The target was the THUMP domain of a probable tRNA sulfurtransferase from Bacillus velezensis.

Target sequence: EEICSLLKNIFGIQSFSLAIKCESKLEDIKKTALAAIEGEYKPGNTFKVETKRAYKQFELDTNAMNAEIGGHILKNTDGLTVDVKHPDIPLRIEIREEATFLTIRN

Starting nanobody, numbered sequentially along the chain: EVQLVESGGGVVQPGGSLRLSCAASGFTFSRNGMYWYRQAAGIERELIASIDSRGRTWYVDSVKGRFTISRDNSENTMYLQMNSLRAEDTGLYYCAKIPFYVLGDGSKNYDDLKVWGQGTLVTVSS

In silico complex, binder last:
Amino acid sequence: EEICSLLKNIFGIQSFSLAIKCESKLEDIKKTALAAIEGEYKPGNTFKVETKRAYKQFELDTNAMNAEIGGHILKNTDGLTVDVKHPDIPLRIEIREEATFLTIRN
Amino acid sequence: EVQLVESGGGVVQPGGSLRLSCAASGFTFSRNGMYWYRQAAGIERELIASIDSRGRTWYVDSVKGRFTISRDNSENTMYLQMNSLRAEDTGLYYCAKIPFYVLGDGSKNYDDLKVWGQGTLVTVSS
């Protein structure tokens, strides 16, 4: 743990959690989020959607973003459920003016 | 009990207008964001418009410029003014309330992401 953290700082080996890029539009984000989780989940997994609006002028509120994306995933997958405290898959979404970035891992 | 009742649907010709209403009860309307969804046959419900407690609005691209969401907090009522209607706007229109979800605070388990009314049918026929 400590050694991994040190190596990340020294060599820039930042987890390299790949971020998936899409347009900052609800429908693009929903599509991208579903595709990302479909490649990762197993039946019985739990997930959580965490949206951050770094672009303050983005009009759709975080509550609606989480609900729309999470709902889309639930309706288009089998065996996924929501766990906001200890999700197997923490889907993180950062909305910026130029683009939106999604990650599934830390 | 939370209740949402939509009204104002009907049959109109392309290019026409309708105004939908959503009467709300059972919660503090003025402190909640409100949402309009529509559902065409064979398609999942689509979020088309939202209005937050401060009056800020959002629209999906397909209705932007044609639809206007508004609210009257004194009447616990939300509205959707639909202008320049097209055949593709045909569907069942629902108003919705989404439970609060607070990021990073050990949020409560949420089993129902949305509360819906029964819907009001809009038919745009050419």

All structures and effects on binding described here were computed, not measured.

## Step 1: F100P

The edit F100P, in CDR3, was predicted to diminish binding relative to the starting design. Binder Phe100 had only grazed target Asn63, yet the proline variant could not be placed reliably on the target. Proline restricts the backbone and may have disturbed the neighbouring Ile98 and Pro99, whose main chain hydrogen-bonded to that asparagine.

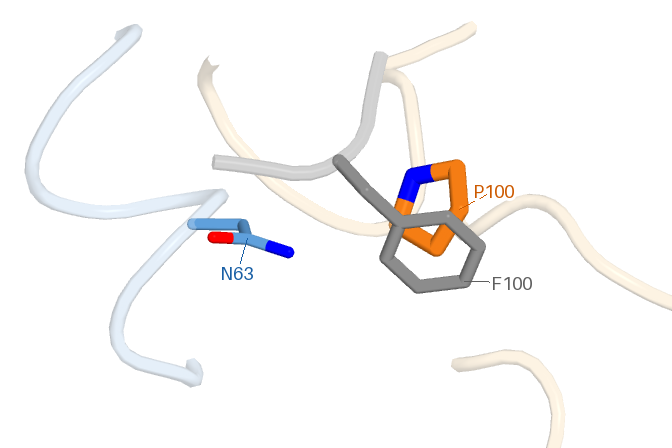
F100P beside target Asn63, with the old side chain in gray, the new one in orange and the target in blue. These views use one predicted model apiece and draw its polar contacts as dashes; some don't hold up in repeat predictions, and the text doesn't count them.

## Step 2: T57V

T57V, in CDR2, also diminished predicted binding. Binder Thr57 had made glancing contact with target Glu59, and exchanging its hydroxyl for a methyl group left no dependable model of the complex. So marginal a contact did not explain the loss.

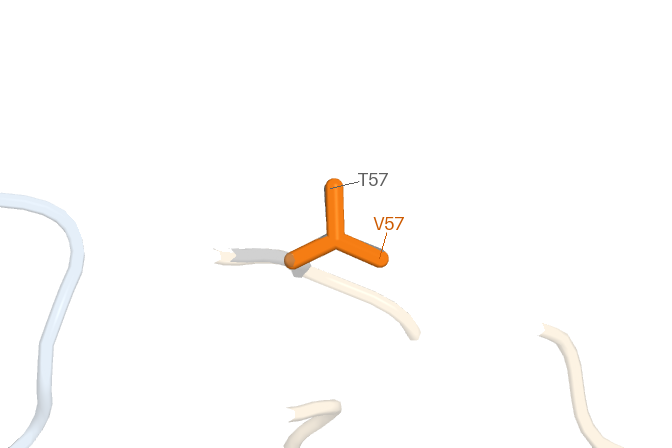
T57V, superimposed on the earlier pose.

## Step 3: W58E+I98H+F100T+L103N

Together, W58E+I98H+F100T+L103N were predicted to diminish binding, and no clear binding mode emerged. Binder Trp58 had rested against target Leu26, Glu59 and Leu60, and binder Ile98 against target Ala64 and Ala67, while the other edited residues made little or no contact. Glutamate replaced a broad aromatic surface with a negative charge near target Glu59, a plausible cost that could not be separated from the rest.

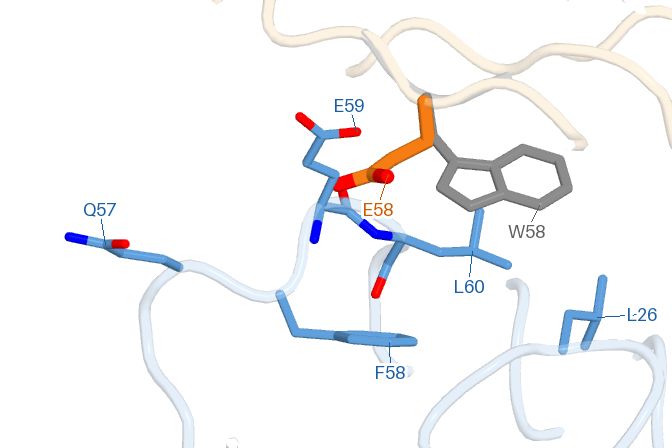
W58E overlaid on the earlier pose, near target Leu26, Glu59 and Leu60.

## Step 4: S50R+P99S+Y101F+S107T

Binding was expected to diminish with S50R+P99S+Y101F+S107T, whose placement was uncertain. Binder Ser50 and Tyr101 had brushed target Leu60 and Val84, respectively, and binder Ser107 had no stable partner. Arginine may have been too large for position 50, or losing Pro99 may have loosened the backbone that bonded to target Asn63.

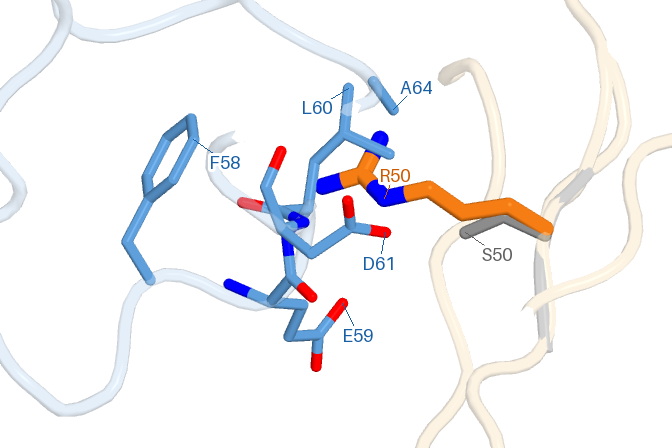
S50R on the earlier pose, near target Leu60, Asp61 and Ala64.

## Step 5: S50N+Y110F

The pair S50N+Y110F was predicted to diminish binding and gave no trustworthy complex. Binder Tyr110 had lain against target Val82, and phenylalanine kept its ring but lacked its hydroxyl. Either that loss or the larger side chain beside target Leu60 could have been responsible.

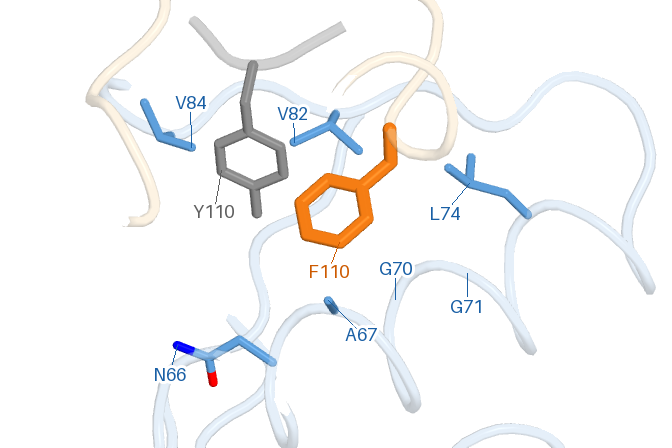
Y110F on the earlier pose, among target Ala67, Gly70, Gly71, Leu74 and Val82.

## Step 6: W58E+L103I+G106A+Y110W

With W58E+L103I+G106A+Y110W, modelled binding diminished and the binder's position became unclear. The edits removed the tryptophan covering target Leu26 and Leu60 and enlarged the ring next to target Val82. Binder Leu103 and Gly106 had lacked steady contacts, making the aromatic changes the likelier causes, although neither was isolated.

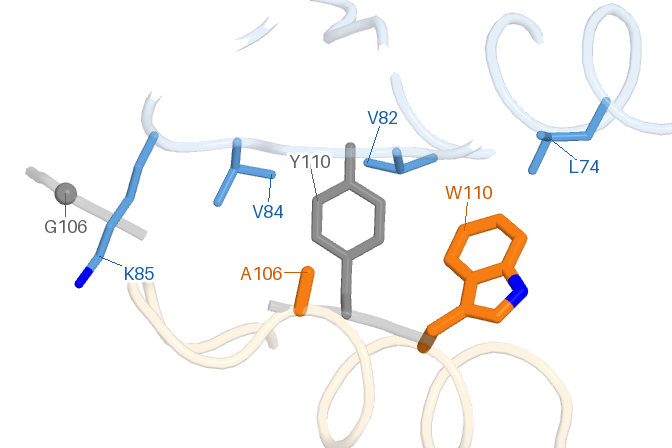
Y110W+G106A on the earlier pose, with target Leu74, Val82, Val84 and Lys85.

## Step 7: W58R+L103A+G104A+K108Y

The set W58R+L103A+G104A+K108Y was likewise predicted to diminish binding. Of these binder residues, only Trp58 had consistently touched the target. Arginine could in principle pair with target Glu59, but no reliable arrangement appeared, consistent with the adjacent leucines preferring a large nonpolar ring to either charge.

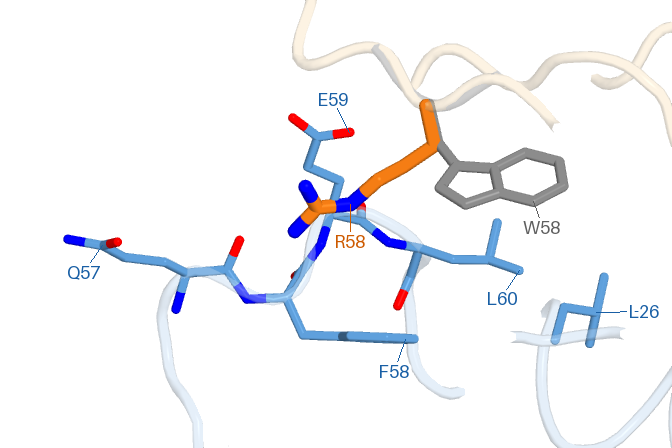
W58R overlaid on the earlier pose, near target Leu26, Glu59 and Leu60.

## Step 8: S50W

On its own, S50W diminished computed binding. The binder's small serine had just reached target Leu60, whereas the tryptophan variant had no well-defined placement. There was probably too little room for an indole ring.

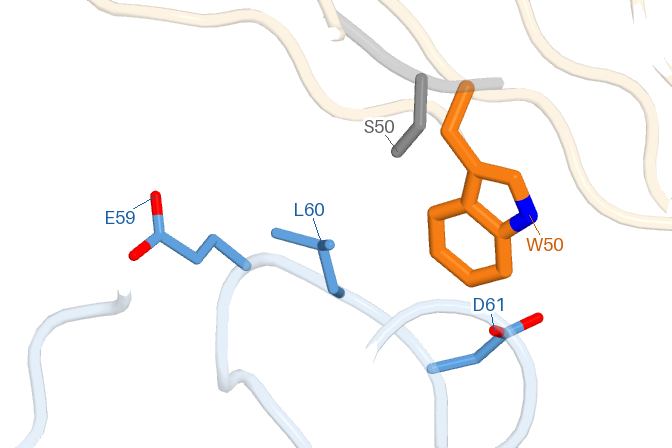
S50W beside target Glu59, Leu60 and Asp61.

## Step 9: Y35F+I98D

Y35F+I98D was predicted to diminish binding, leaving the complex unresolved. Phenylalanine lacked the hydroxyl of binder Tyr35, a residue that had hydrogen-bonded to target Asp61. Aspartate put a charge where binder Ile98 had met the methyl groups of target Ala64 and Ala67. Either change could have been costly.

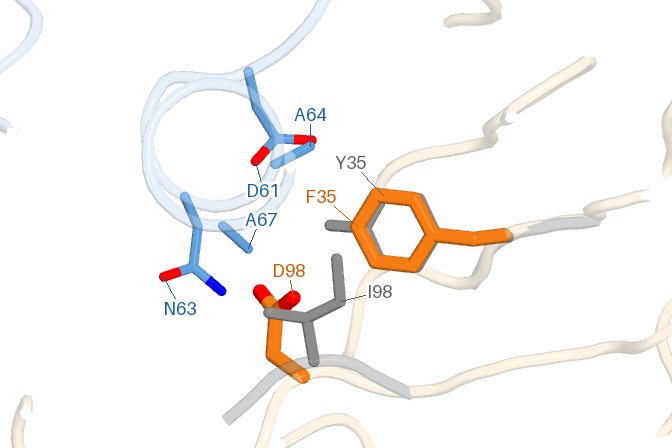
Y35F+I98D on the earlier pose, with target Asp61, Asn63, Ala64 and Ala67.

## Step 10: F100W

Predicted binding diminished with F100W as well. The light touch of binder Phe100 on target Asn63 gave way to an uncertain binding mode. The larger ring may have crowded the loop, but the contacts offered no clear explanation.

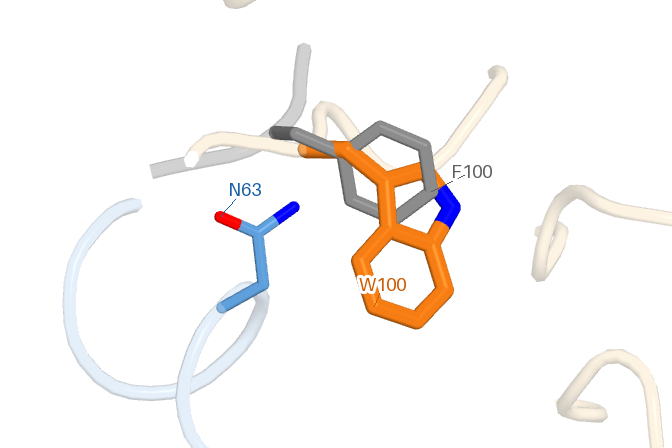
F100W superimposed on the earlier pose, beside target Asn63.

## Step 11: I98F

I98F was expected to diminish binding, so the starting sequence remained the best design so far. Phenylalanine was nonpolar like binder Ile98, yet yielded no convincing complex. This suggested that shape mattered against the target helix bearing Ala64 and Ala67.

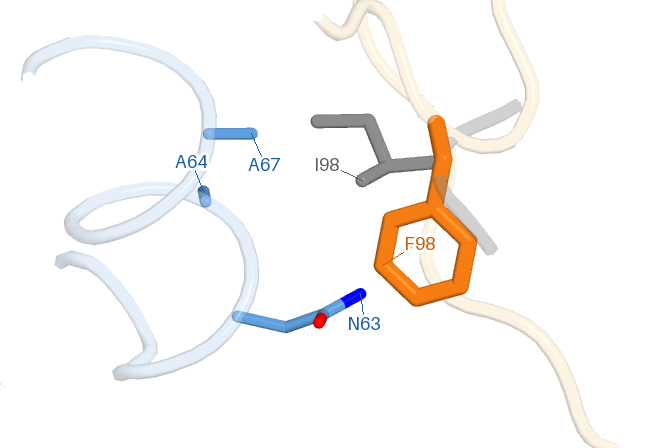
I98F on the earlier pose, facing target Asn63, Ala64 and Ala67.

## Step 12: V102G

V102G was predicted to boost binding greatly and was carried forward. Binder Val102 had made no lasting contact, whereas glycine lightly touched target Asn63, Asn66 and Ala67. These contacts seemed too slight to account for the gain directly. More likely, removing the branched side chain and freeing the backbone let CDR3 settle against the helix.

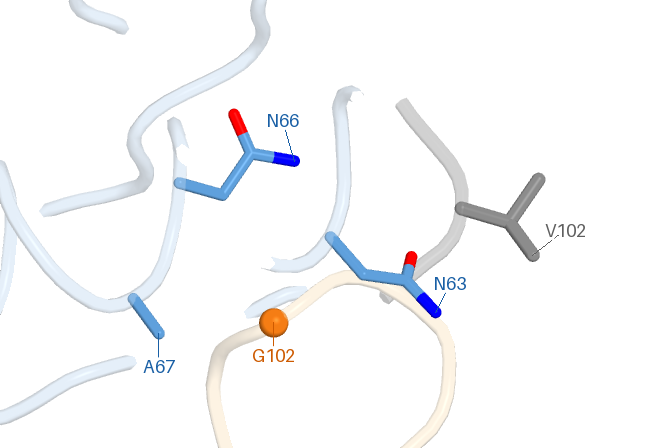
V102G near target Asn63, Asn66 and Ala67, with the old binder laid onto the new pose.

## Step 13: S50W+T57H

Added to the Gly102 design, S50W+T57H sharply diminished predicted binding. Binder Ser50 had skimmed target Leu60 and Asp61, and binder Thr57 target Glu59, but with both enlarged the nanobody could not be positioned with confidence. Crowding was plausible, given the earlier result for S50W alone.

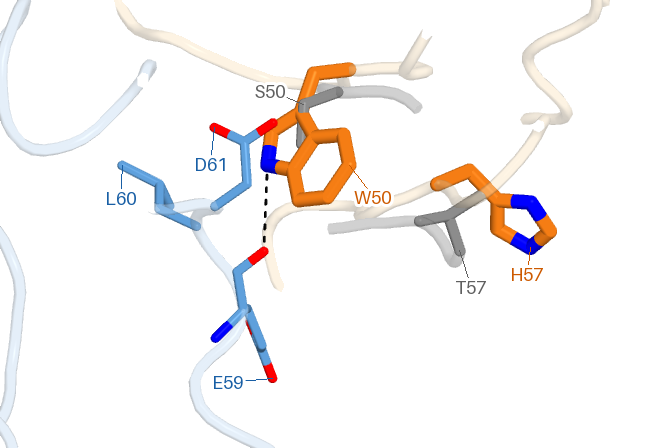
S50W+T57H beside target Glu59, Leu60 and Asp61.

## Step 14: L103A+G104A

L103A+G104A was predicted to boost binding, and both edits joined V102G in the best design so far. Packing against target Val82 passed from binder position 103 to the new methyl group of Ala104. Elsewhere, binder Tyr101 gained packing against target Val49 and Asn66, as did binder Asp61 against target Lys25. Binder Tyr35 and Ile98 lost packing against target Asp61 and Ala67, respectively.

The loop appeared to have reseated itself. Both edits had also been part of the unfavorable set in step 7, where the accompanying changes or the presence of Val102 may have masked their value.

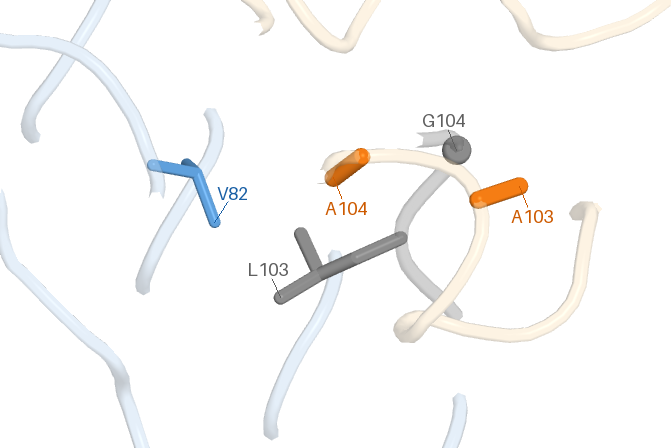
L103A+G104A at target Val82, with the old binder laid onto the new pose.

## Step 15: F100L+A104L+D105N+K114Y

A further boost in predicted binding came from F100L+A104L+D105N+K114Y, and all were kept. Binder Asp105 had sat near the like charge of target Asp83. Asparagine removed that charge while preserving the packing on target Val84 and the hydrogen bond to its backbone. At binder position 114, a salt bridge to target Glu68 became a hydrogen bond.

Binder Leu100 still only grazed target Asn63, and Leu104 touched target Ala67 and Val82 loosely. Binder Tyr110, though unedited, gained hydrogen bonds to the backbone of target Ala67 and Gly71 and packed against Gly70. Relief of repulsion was a reasonable explanation, but no single edit could be credited.

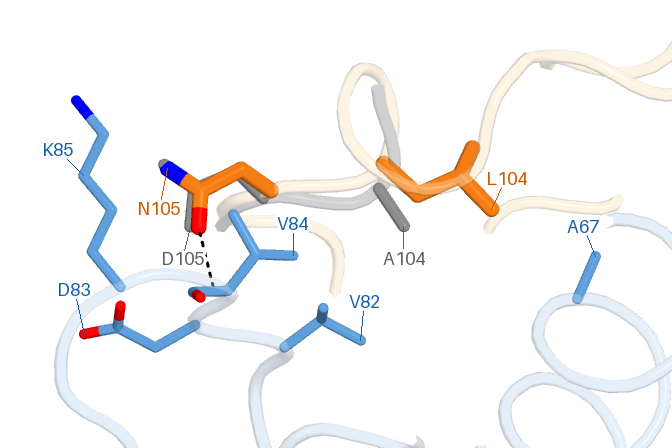
A104L+D105N with target Ala67, Val82, Asp83 and Val84.

## Step 16: W58Y+S107H

Against the step 15 design, W58Y+S107H was predicted to diminish binding. The smaller ring of binder Tyr58 still met target Glu59 and Leu60 but no longer packed against Leu26. Binder Ser107 had shared a main-chain hydrogen bond with target Val82, whereas histidine merely brushed target Leu74, Thr81 and Val82.

Binder Tyr110 also lost its hold on target Ala67, and binder Asn105 its packing on target Val84. New packing of binder Leu104 and Tyr110 against target Val82 and Lys75, respectively, apparently did not compensate.

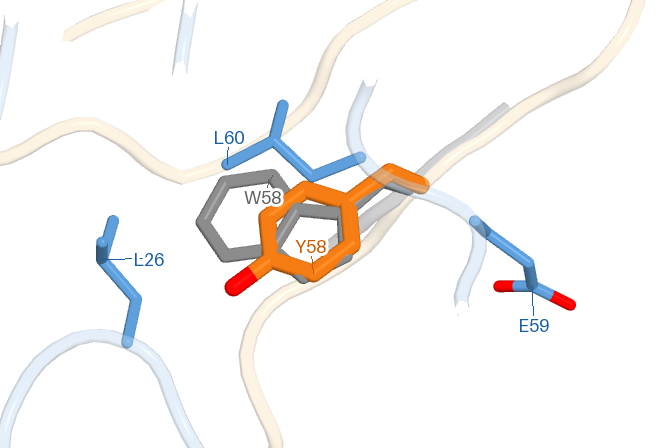
W58Y beside target Leu26, Glu59 and Leu60.

## Step 17: W58Y+N105D+G106D+K108G

Computed binding diminished greatly with W58Y+N105D+G106D+K108G, and no credible complex remained. Binder Gly106 had bonded backbone to backbone with target Val82, and binder Lys108 had leaned on target Thr81. Besides shrinking the ring at position 58 and removing that lysine, the edits introduced adjacent aspartates where target Asp83 might repel them. Their separate effects were unknown.

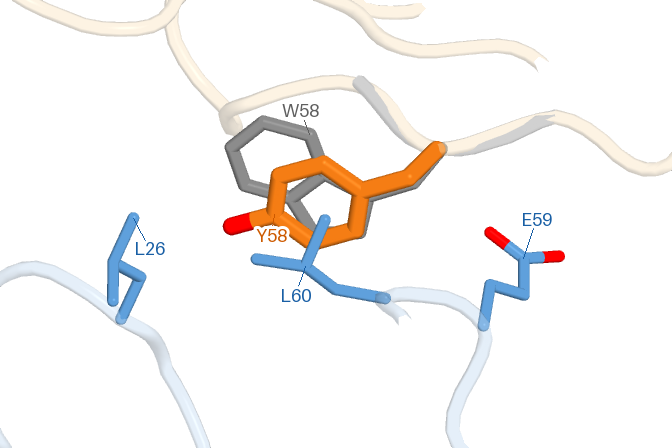
W58Y overlaid on the earlier pose, near target Leu26, Glu59 and Leu60.

## The resulting design

The best design overall came from step 15. It carried F100L+V102G+L103A+G104L+D105N+K114Y and was predicted to bind far better than the start, with a moderately confident interface.

Final sequence: EVQLVESGGGVVQPGGSLRLSCAASGFTFSRNGMYWYRQAAGIERELIASIDSRGRTWYVDSVKGRFTISRDNSENTMYLQMNSLRAEDTGLYYCAKIPLYGALNGSKNYDDLYVWGQGTLVTVSS

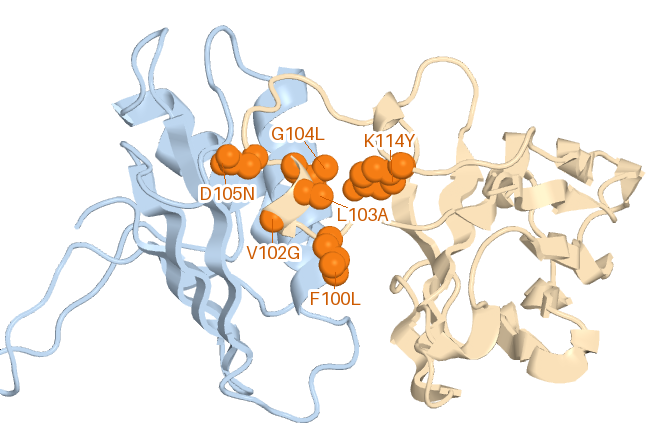
The final complex, with the target in pale blue, the binder in pale orange and side chains that differ from the start as orange spheres.

The predictions favored a binder with Trp58 spanning target Leu26, Glu59 and Leu60, an aliphatic Ile98 against target Ala64, and tyrosines at 35, 37 and 114 hydrogen-bonding to target Asp61 or Glu68. Binder Tyr101 and Tyr110 combined ring packing with hydrogen bonds to the target backbone, while binder Asp61 and Asp111 formed salt bridges with target Lys25 and Lys75.

Within CDR3, the clearest predicted preference was for glycine over valine at 102. The favored loop also had a neutral Asn105 near target Asp83 and kept Gly106 and Ser107 paired with the backbone of target Val82. The predictions argued against bulk at binder position 50, valine at 57, phenylalanine at 98, and proline or tryptophan at 100. On the weaker evidence of combined edits, they also disfavored replacing Trp58 or placing acidic residues at 98, 105 or 106.